Shaping a nanobody against a cupin domain-containing protein

Our target is a cupin domain-containing protein from Betaproteobacteria.

Target sequence: MKPLIAAAAMALSVLEPAGAAEPDLQITRAGTRAVNVAPAQTFTGNVTVEMLYTPVGTERASAGTVRFSPGARTAWHSHPLGQTLIVTAGIGRIQRWGGPVEEIRVGDVVHIPPNTKHWHGAAPDSAMTHIAITEALNGTTAEWMERVTDAQYGATPARSSLRPSPDASRSPPPNEMTAC

Starting nanobody, numbered sequentially along the chain: QVQLQESGGGTVQPGGSLKLSCSAAPESTFSIYILGWFRQAPGQEREFVAGIFTYGSIGYYADSVKGRFTISRDNAMNAVYLQMNSVKAEDTAVYYCAAATGPFSVRKPEYYDYWGQGTQVTVSS

The predicted pose of the binder on its target:
């Protein structure tokens, strides 16, 4: 039998004390946060979420680390106040409705404008991890739509953001060691 | 599997007050991110009443109850209350507690994964 009752709920009627303490820093240590499976209704494949930052008081933003197994992805969806993704591991894919599939890599930052229908996830042969920063508008962070089909997911990524060859800056050849 | 248990329904006169309670006992392997109240009158669709993110303190309300109803939750989490003040005849309905495992919207019933059995509130003179 699982211990279902973890919290002894002592509901305190809190009277505002005179001279309330100054607010302090809140540090949530690495490795101590819960990791949850993402809802299957809005994701294809294996996806987990670890909430990093949650709003208090009048704050609106939250952040989470989202981990996609290879081939996993969101459904089509939008965010009423937009969303920012920061890729921290692996190789991902993203697509705005009506646009091409784009590849995203470690260090890329994706700004998804408000009310923009899109999806994102991992590449077919790589996992992908990103931080997502999202704001709530009147209690809504996302509007979920239809699943991304295998055909949509598998479209060839665009080449329009092709980076130049390795000649972005000149480096002198190394001449301290001749061999590998 | 989350079990939701509402309590506190009953009959109240117009202008009166009533407090609904709901407790949730989630499995330890997942988190509840949203707790909410919906209501359904006979022949009507289920409608949003109030909702709250479990990690926040801001309550969100349907326009029809704003200023009269207050949602709050227990700091031990997974328990939610609905304080109903200045009740009106149109507040008569079965009230449902609901819980969501995704933090997407407090307002849309399709985002809620678990639902209580409902508790009747009747506003009658």
């Amino acid at each position: 039998m699982k211990p279902l009752i973890a919290a002894a709920a002592m509901a305190l009627s809190v009277l505002e004390p005179a001279g309330a303490a100054e607010p302090d820093l809140q540090i949530t240590r690495a490795g101590t946060r819960a990791v949850n499976v993402a809802p299957a209704q809005t994701f294809t494949g294996n996806v987990t979420v670890e909430m990093l930052y949650t709003p208090v008081g009048t704050e609106r933003a939250s952040a989470g680390t989202v981990r996609f197994s290879p081939g996993a992805r969101t459904a089509w969806h939008s965010h009423p106040l937009g969303q920012t993704l920061i890729v921290t591991a692996g190789i991902g894919r993203i697509q705005r409705w009506g646009g091409p599939v784009e590849e995203i890599r470690v260090g890329d930052v994706v700004h998804i404008p408000p009310n923009t229908k899109h999806w994102h996830g991992a590449a077919p042969d790589s996992a992908m991890t990103h931080i997502a920063i999202t704001e709530a508008l009147n209690g809504t962070t996302a509007e979920w739509m239809e699943r991304v089909t295998d055909a949509q997911y598998g479209a060839t990524p665009a080449r329009s953001s092709l980076r130049p060859s390795p000649d972005a800056s000149r480096s002198p050849p190394p001449n301290e060691m001749t061999a590998c | 599997q989350v079990q939701l248990q509402e309590s506190g329904g009953g009959t109240v006169q117009p202008g009166g007050s009533l407090k609904l309670s709901c407790s949730a006992a989630p499995e330890s392997t997942f988190s509840i991110y949203i707790l909410g109240w919906f209501r359904q009158a006979p022949g009507q669709e289920r409608e949003f009443v109030a909702g709250i993110f479990t990690y926040g303190s801001i309550g969100y309300y349907a326009d029809s109850v704003k200023g009269r109803f207050t949602i709050s939750r227990d700091n031990a989490m997974n328990a939610v209350y609905l304080q109903m003040n200045s009740v009106k005849a149109e507040d008569t309905a079965v009230y449902y507690c609901a819980a969501a495992t995704g933090p997407f919207s407090v307002r849309k019933p399709e985002y809620y994964d678990y639902w209580g059995q409902g508790t009747q509130v009747t506003v009658s003179s």

However plausible they look, all the structures and binding effects here are computed, and none is measured.

We begin with two mutations in the binder's CDR3, F104W and P109R. F104 rests against the target's P39, A142 and W144, while P109 makes no lasting contact. For this binder, the pair is predicted to help binding. The pose shifts, and W104 adds the target's F43 while keeping its backbone hydrogen bonds to T141 and A142. R109 makes no lasting contact either. With two changes at once, we cannot credit either alone. Both carry forward into our reference, the best design so far.

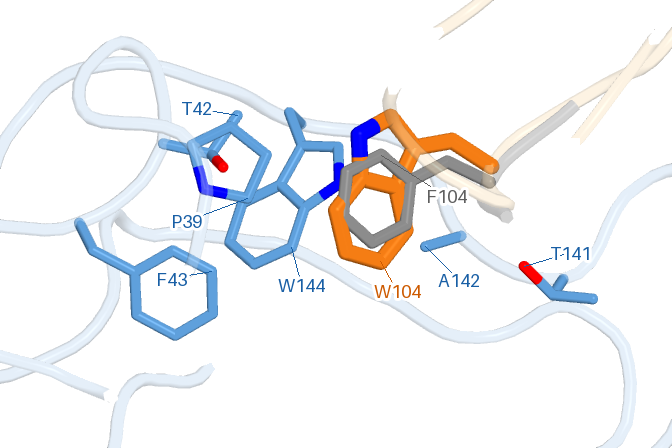
F104W beside the target's P39, F43 and W144, with the old side chain gray, the new one orange and target residues blue. The close-ups each come from a single predicted structure, whose polar contacts are dashed; the text follows the consensus of the predictions, so the two can differ.

Next comes Y60K in CDR2, where the tyrosine lies against the target's N138 and G139. After this mutation, the binder is expected to bind far more loosely. No reliable pose emerges, so we have no new contacts to read. Presumably a flexible, charged lysine cannot replace a flat ring against this loop. We keep Y60.

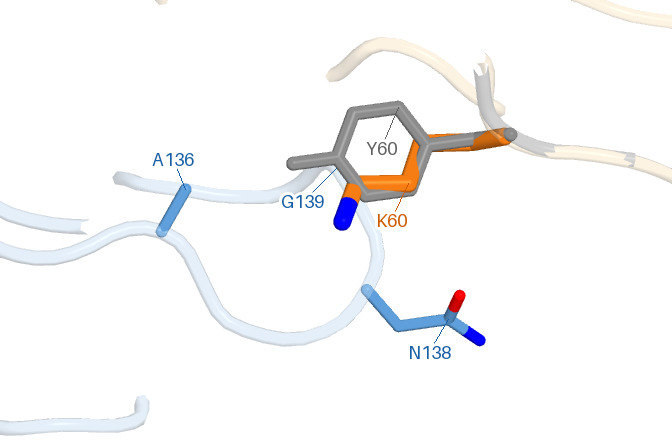
Y60K, overlaid on the reference pose, near the target's A136, N138 and G139.

Back in CDR3, we try S105L with K108E. S105 hydrogen-bonds to the target's T140, and K108 forms a salt bridge with its E143. Predicted binding with this pair worsens sharply. The complex cannot be placed with confidence. Leucine has no hydroxyl to offer T140, and glutamate would set one negative charge near another. Either could be responsible, and we keep neither.

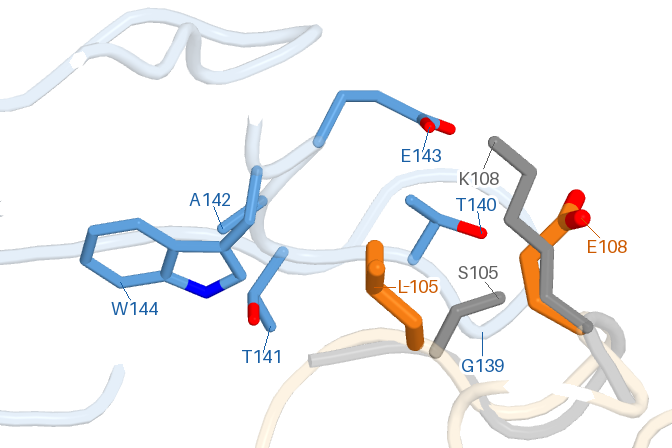
S105L and K108E, overlaid on the reference pose, by the target's T140 and E143.

The next round combines Y55L in CDR2 with S105I. Y55 lies against the target's T54 and P55, and S105 has its hydrogen bond to T140. These mutations severely compromise predicted affinity for the target. Again the pose is uncertain. Losing the serine hydroxyl is a common thread with the previous round, but each time a second mutation clouds the inference. The reference stands.

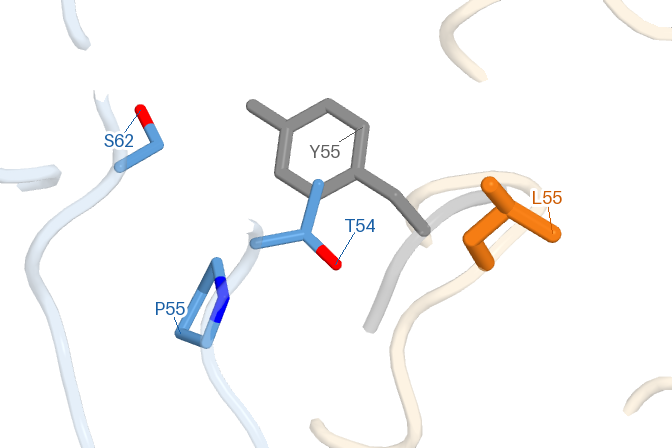
Y55L, overlaid on the reference pose, near the target's T54 and P55.

Now take V106A in CDR3. The valine sits against the target's G139, and their backbones are hydrogen-bonded. Computationally, the binder carrying V106A compares unfavorably with the reference. Alanine retains both interactions, so the contacts alone do not explain the loss. The pose does shift, perhaps because valine's branched side chain helps steady the loop. Valine stays.

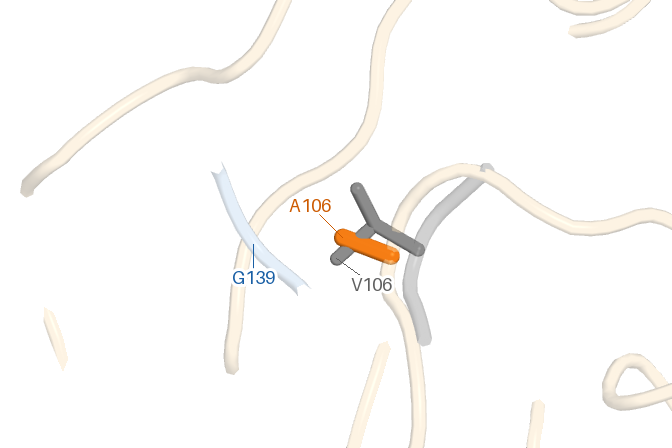
V106A next to the target's G139.

We return to the tyrosine lying on the target's T54 and P55, this time with Y55R alone. For this binder, the mutation is predicted to help binding. The pose moves, and R55 hydrogen-bonds to the target's Q26, leans on V56 and pairs its backbone with G57. The binder's Y33 and F53 now reach the target's T54 and P55 respectively, though some contacts go, including the hydrogen bond from Y33 to the target's N36. The benefit probably comes from reseating CDR2 along the target loop, since no salt bridge appears. R55 joins the reference.

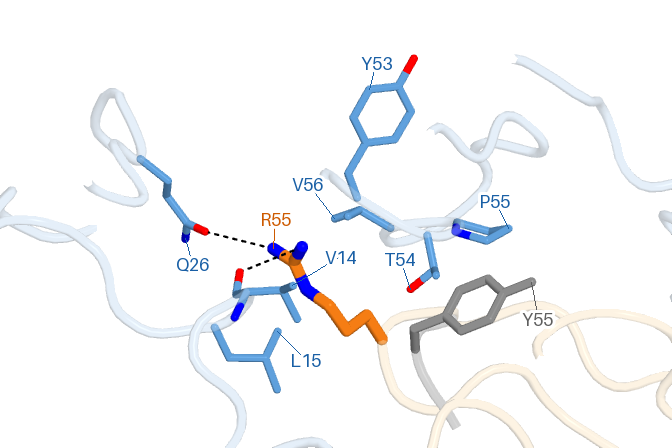
Y55R among the target's Q26, T54, P55 and V56.

What about G102M? This CDR3 glycine has no persistent contact with the target. After the mutation, the binder is predicted to bind tighter. Methionine reaches the target's P39 and V49, and as the pose adjusts, the binder's P103 meets T54 and its W104 meets T42 and F43. A flexible, nonpolar side chain seems to cover a hydrophobic patch that glycine leaves bare. We carry M102 forward.

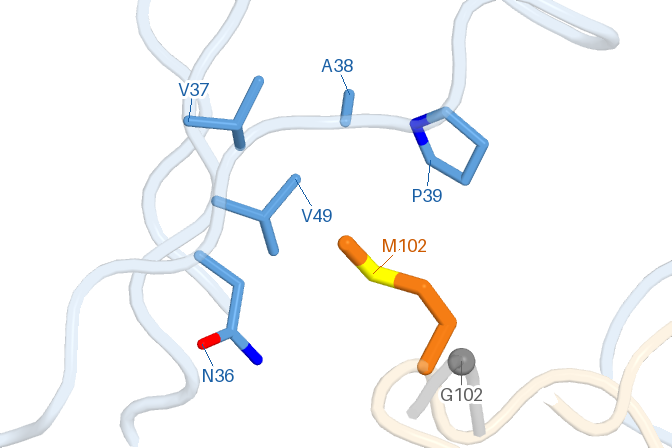
G102M beside the target's N36 to P39 and V49.

Next we pair Y33N in CDR1 with S105N. Y33 rests on the target's M51 and T54, while S105 bonds to T140. Modelled binding with these mutations worsens. N33 keeps T54 but loses M51, and the backbone bond from the binder's T101 to the target's N36 disappears. N105 actually hydrogen-bonds to both T140 and E143. The lost ring at 33 may outweigh that extra bond, though this round cannot separate the two. Both are dropped.

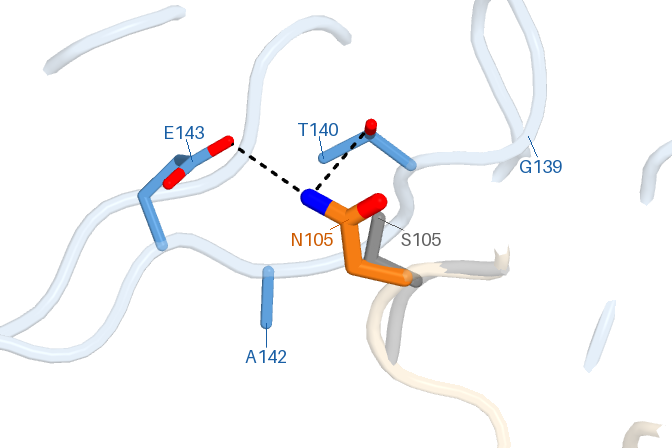
S105N near the target's T140 and E143.

R55Y puts tyrosine back where arginine now touches the target's V56 and pairs with the backbone of G57. The mutation compromises predicted affinity for the target. Tyrosine returns to T54 and P55, and the pose shifts. The binder's Y33 loses T54, its F53 loses P55, and its G56 loses a backbone bond to P55. This supports the idea that arginine lets its neighbors sit better, and we retain it.

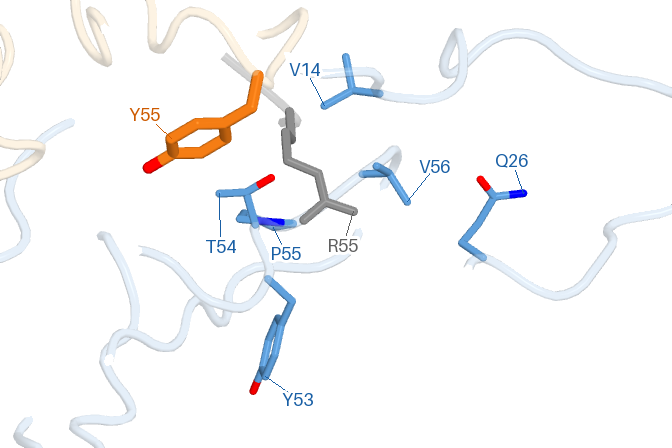
R55Y among the target's Q26, T54, P55 and V56.

With R107L we change a CDR3 arginine that hydrogen-bonds to both the side chain and backbone of the target's N138. Computationally, this binder performs comparably to the reference. Leucine only grazes N138 and T140, so those hydrogen bonds apparently add little, perhaps because water competes for them. With no clear gain, R107 stays.

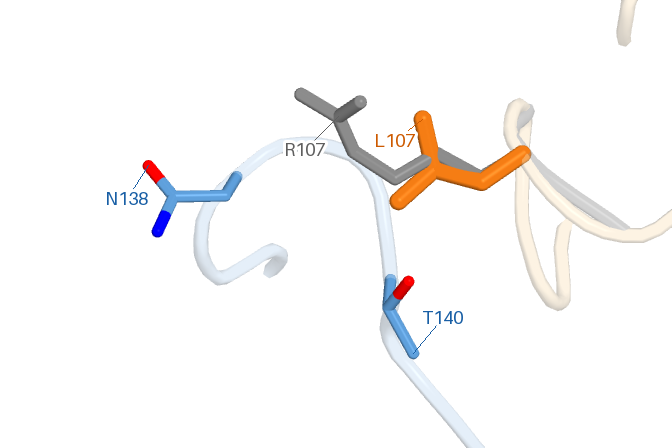
R107L by the target's N138 and T140.

Now we combine F30Y in CDR1 with F53D in CDR2. F30 just brushes the target's A34, while F53 nestles against P55, A136 and G139. For this binder, the pair is predicted to hinder binding greatly. Y30 reaches the target's N36, but D53 is left with only a faint contact to P55, and the binder's residues 55 to 57 lose their backbone pairing with the target. A short, charged side chain in a largely nonpolar spot is the likelier culprit. We discard both.

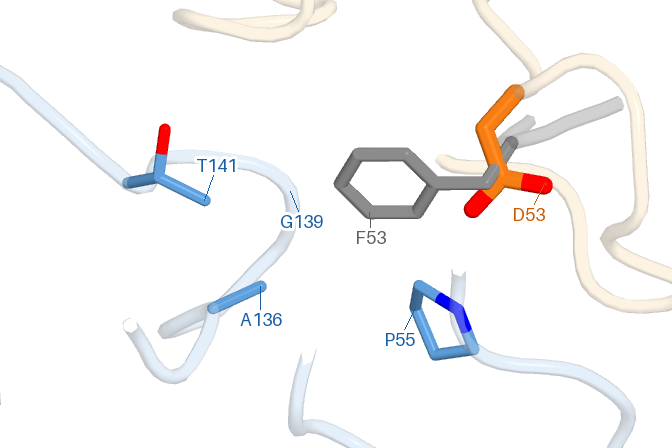
F53D amid the target's P55, A136, G139 and T141.

F53K changes only that phenylalanine, with its contacts to the target's P55, A136 and G139. After this mutation, the binder is expected to bind much more loosely. Lysine scarcely reaches A136 and T141, and the binder's P103 loses the target's T54. Both charges have now fared badly here, this one unaccompanied, which suggests that the site needs nonpolar bulk. F53 remains.

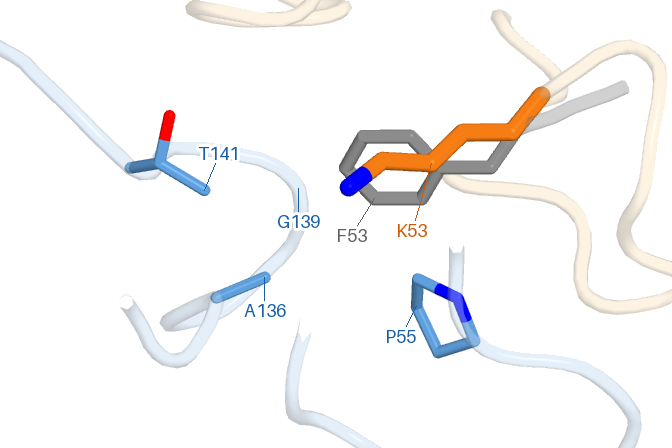
F53K amid the target's P55, A136, G139 and T141.

We revisit position 104 with W104F. The tryptophan contacts the target's P39, T42, F43, A142 and W144. Predicted binding with phenylalanine holds. The smaller ring gives up the first three, yet keeps A142, W144 and the backbone bonds to T141 and A142. Those shared interactions may be the ones that count, and the source of our first round's gain stays unresolved. The reference keeps W104.

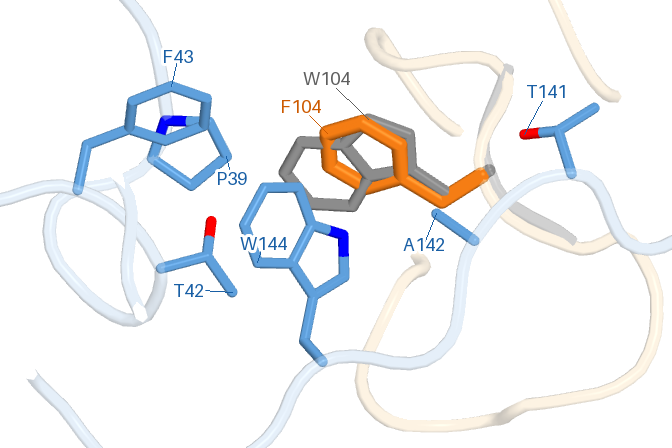
W104F beside the target's P39, F43, A142 and W144.

Y33F removes the hydroxyl from the ring lying on the target's M51 and T54. The mutation spares predicted affinity for the target. Phenylalanine keeps both contacts, so the ring appears to do the work. We stay with Y33.

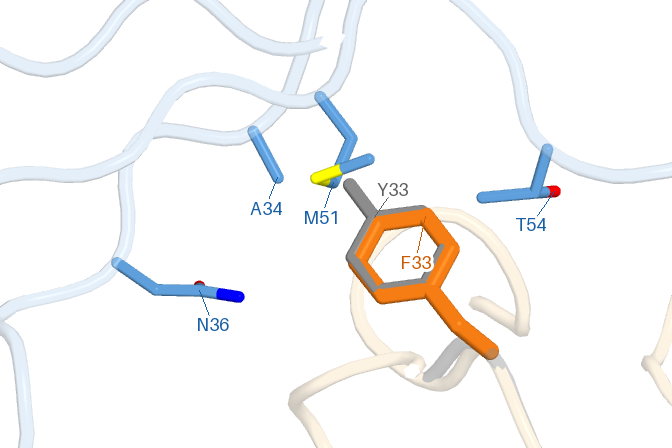
Y33F near the target's M51 and T54.

Nearby, F30R replaces a ring that only skims the target's A34. Computationally, the binder carrying F30R is on a par with the reference. Arginine finds no stable partner, and this peripheral position probably has little to lose. F30 stays.

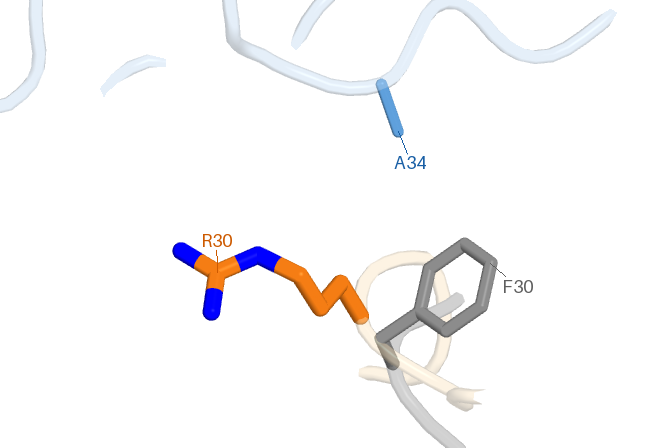
F30R near the target's A34.

Then come I58N in CDR2 and M102W. I58 touches the target's T58, and M102 covers P39 and V49. For this binder, the pair is predicted to be binding-neutral. N58 barely reaches G57 and T58, while W102 spreads over N36 to P39 and V49. Meanwhile the binder's T101 loses its bond to N36, and its W104 loses F43. Gains and losses may cancel, and we adopt neither mutation.

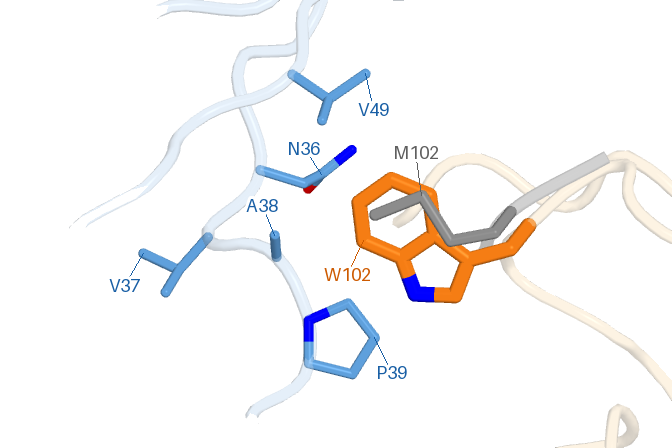
M102W beside the target's N36 to P39 and V49.

Y60F returns us to the tyrosine against the target's N138 and G139. After this mutation, the binder is expected to bind as before. Both contacts survive. Set beside the lysine result, this suggests that the ring matters and the hydroxyl is dispensable. The reference is unchanged.

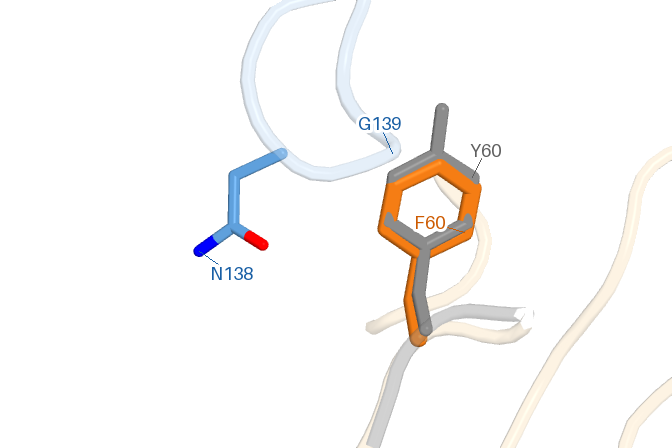
Y60F against the target's N138 and G139.

We now combine W104F with S105T. W104 spans the target's P39, T42, F43, A142 and W144, and S105 bonds to T140. Modelled binding with this pair holds. F104 keeps W144 and its backbone bonds, although the binder's Y111 loses its hydrogen bond to W144. T105 still bonds to T140, which may be why it is tolerated. Neither mutation is carried forward.

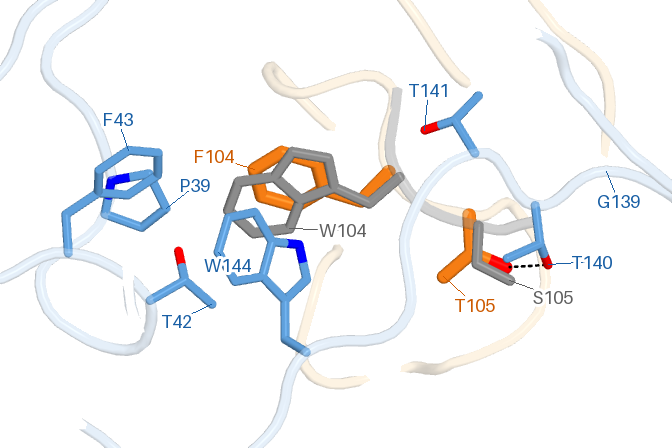
W104F and S105T by the target's T140, T141 and W144.

The best design overall is therefore the reference we reached with G102M. It carries Y55R, G102M, F104W and P109R, has a confidently modelled interface, and is predicted to bind far better than the starting nanobody.

Final sequence: QVQLQESGGGTVQPGGSLKLSCSAAPESTFSIYILGWFRQAPGQEREFVAGIFTRGSIGYYADSVKGRFTISRDNAMNAVYLQMNSVKAEDTAVYYCAAATMPWSVRKREYYDYWGQGTQVTVSS

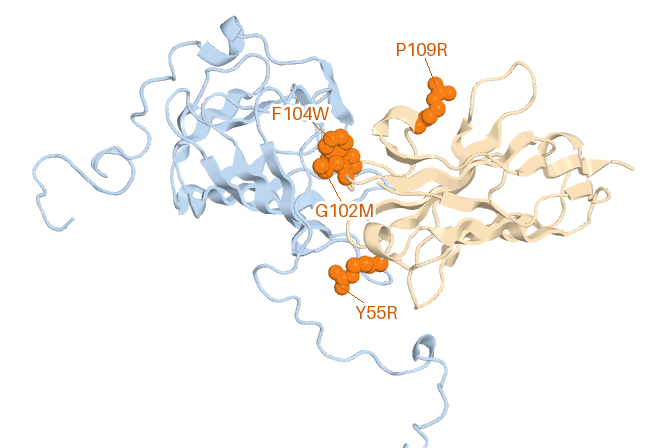
The final complex, with the target pale blue, the binder pale orange and side chains that differ from the start as orange spheres.

So what does this target want? The predictions favor a CDR3 that bonds backbone to backbone with the target's G139, T141 and A142, with an aromatic ring at binder position 104 against W144 and valine over alanine at 106. They favor a sizable hydrophobic residue at 102 covering the target's P39 and V49. Serine or threonine at 105 suits the target's T140, and lysine at 108 pairs with its E143, though neither position is tested alone.

In the other binder loops, the predictions favor arginine over tyrosine at 55, with CDR2 paired along the target's P55 to G57. They also favor rings at 53, at 60 and probably at 33, with no need for either tyrosine hydroxyl. Binder positions 30 and 107 look forgiving. The choices to avoid are a charge at 53, lysine at 60 and, more tentatively, a bulky nonpolar residue at 105 or an acid at 108.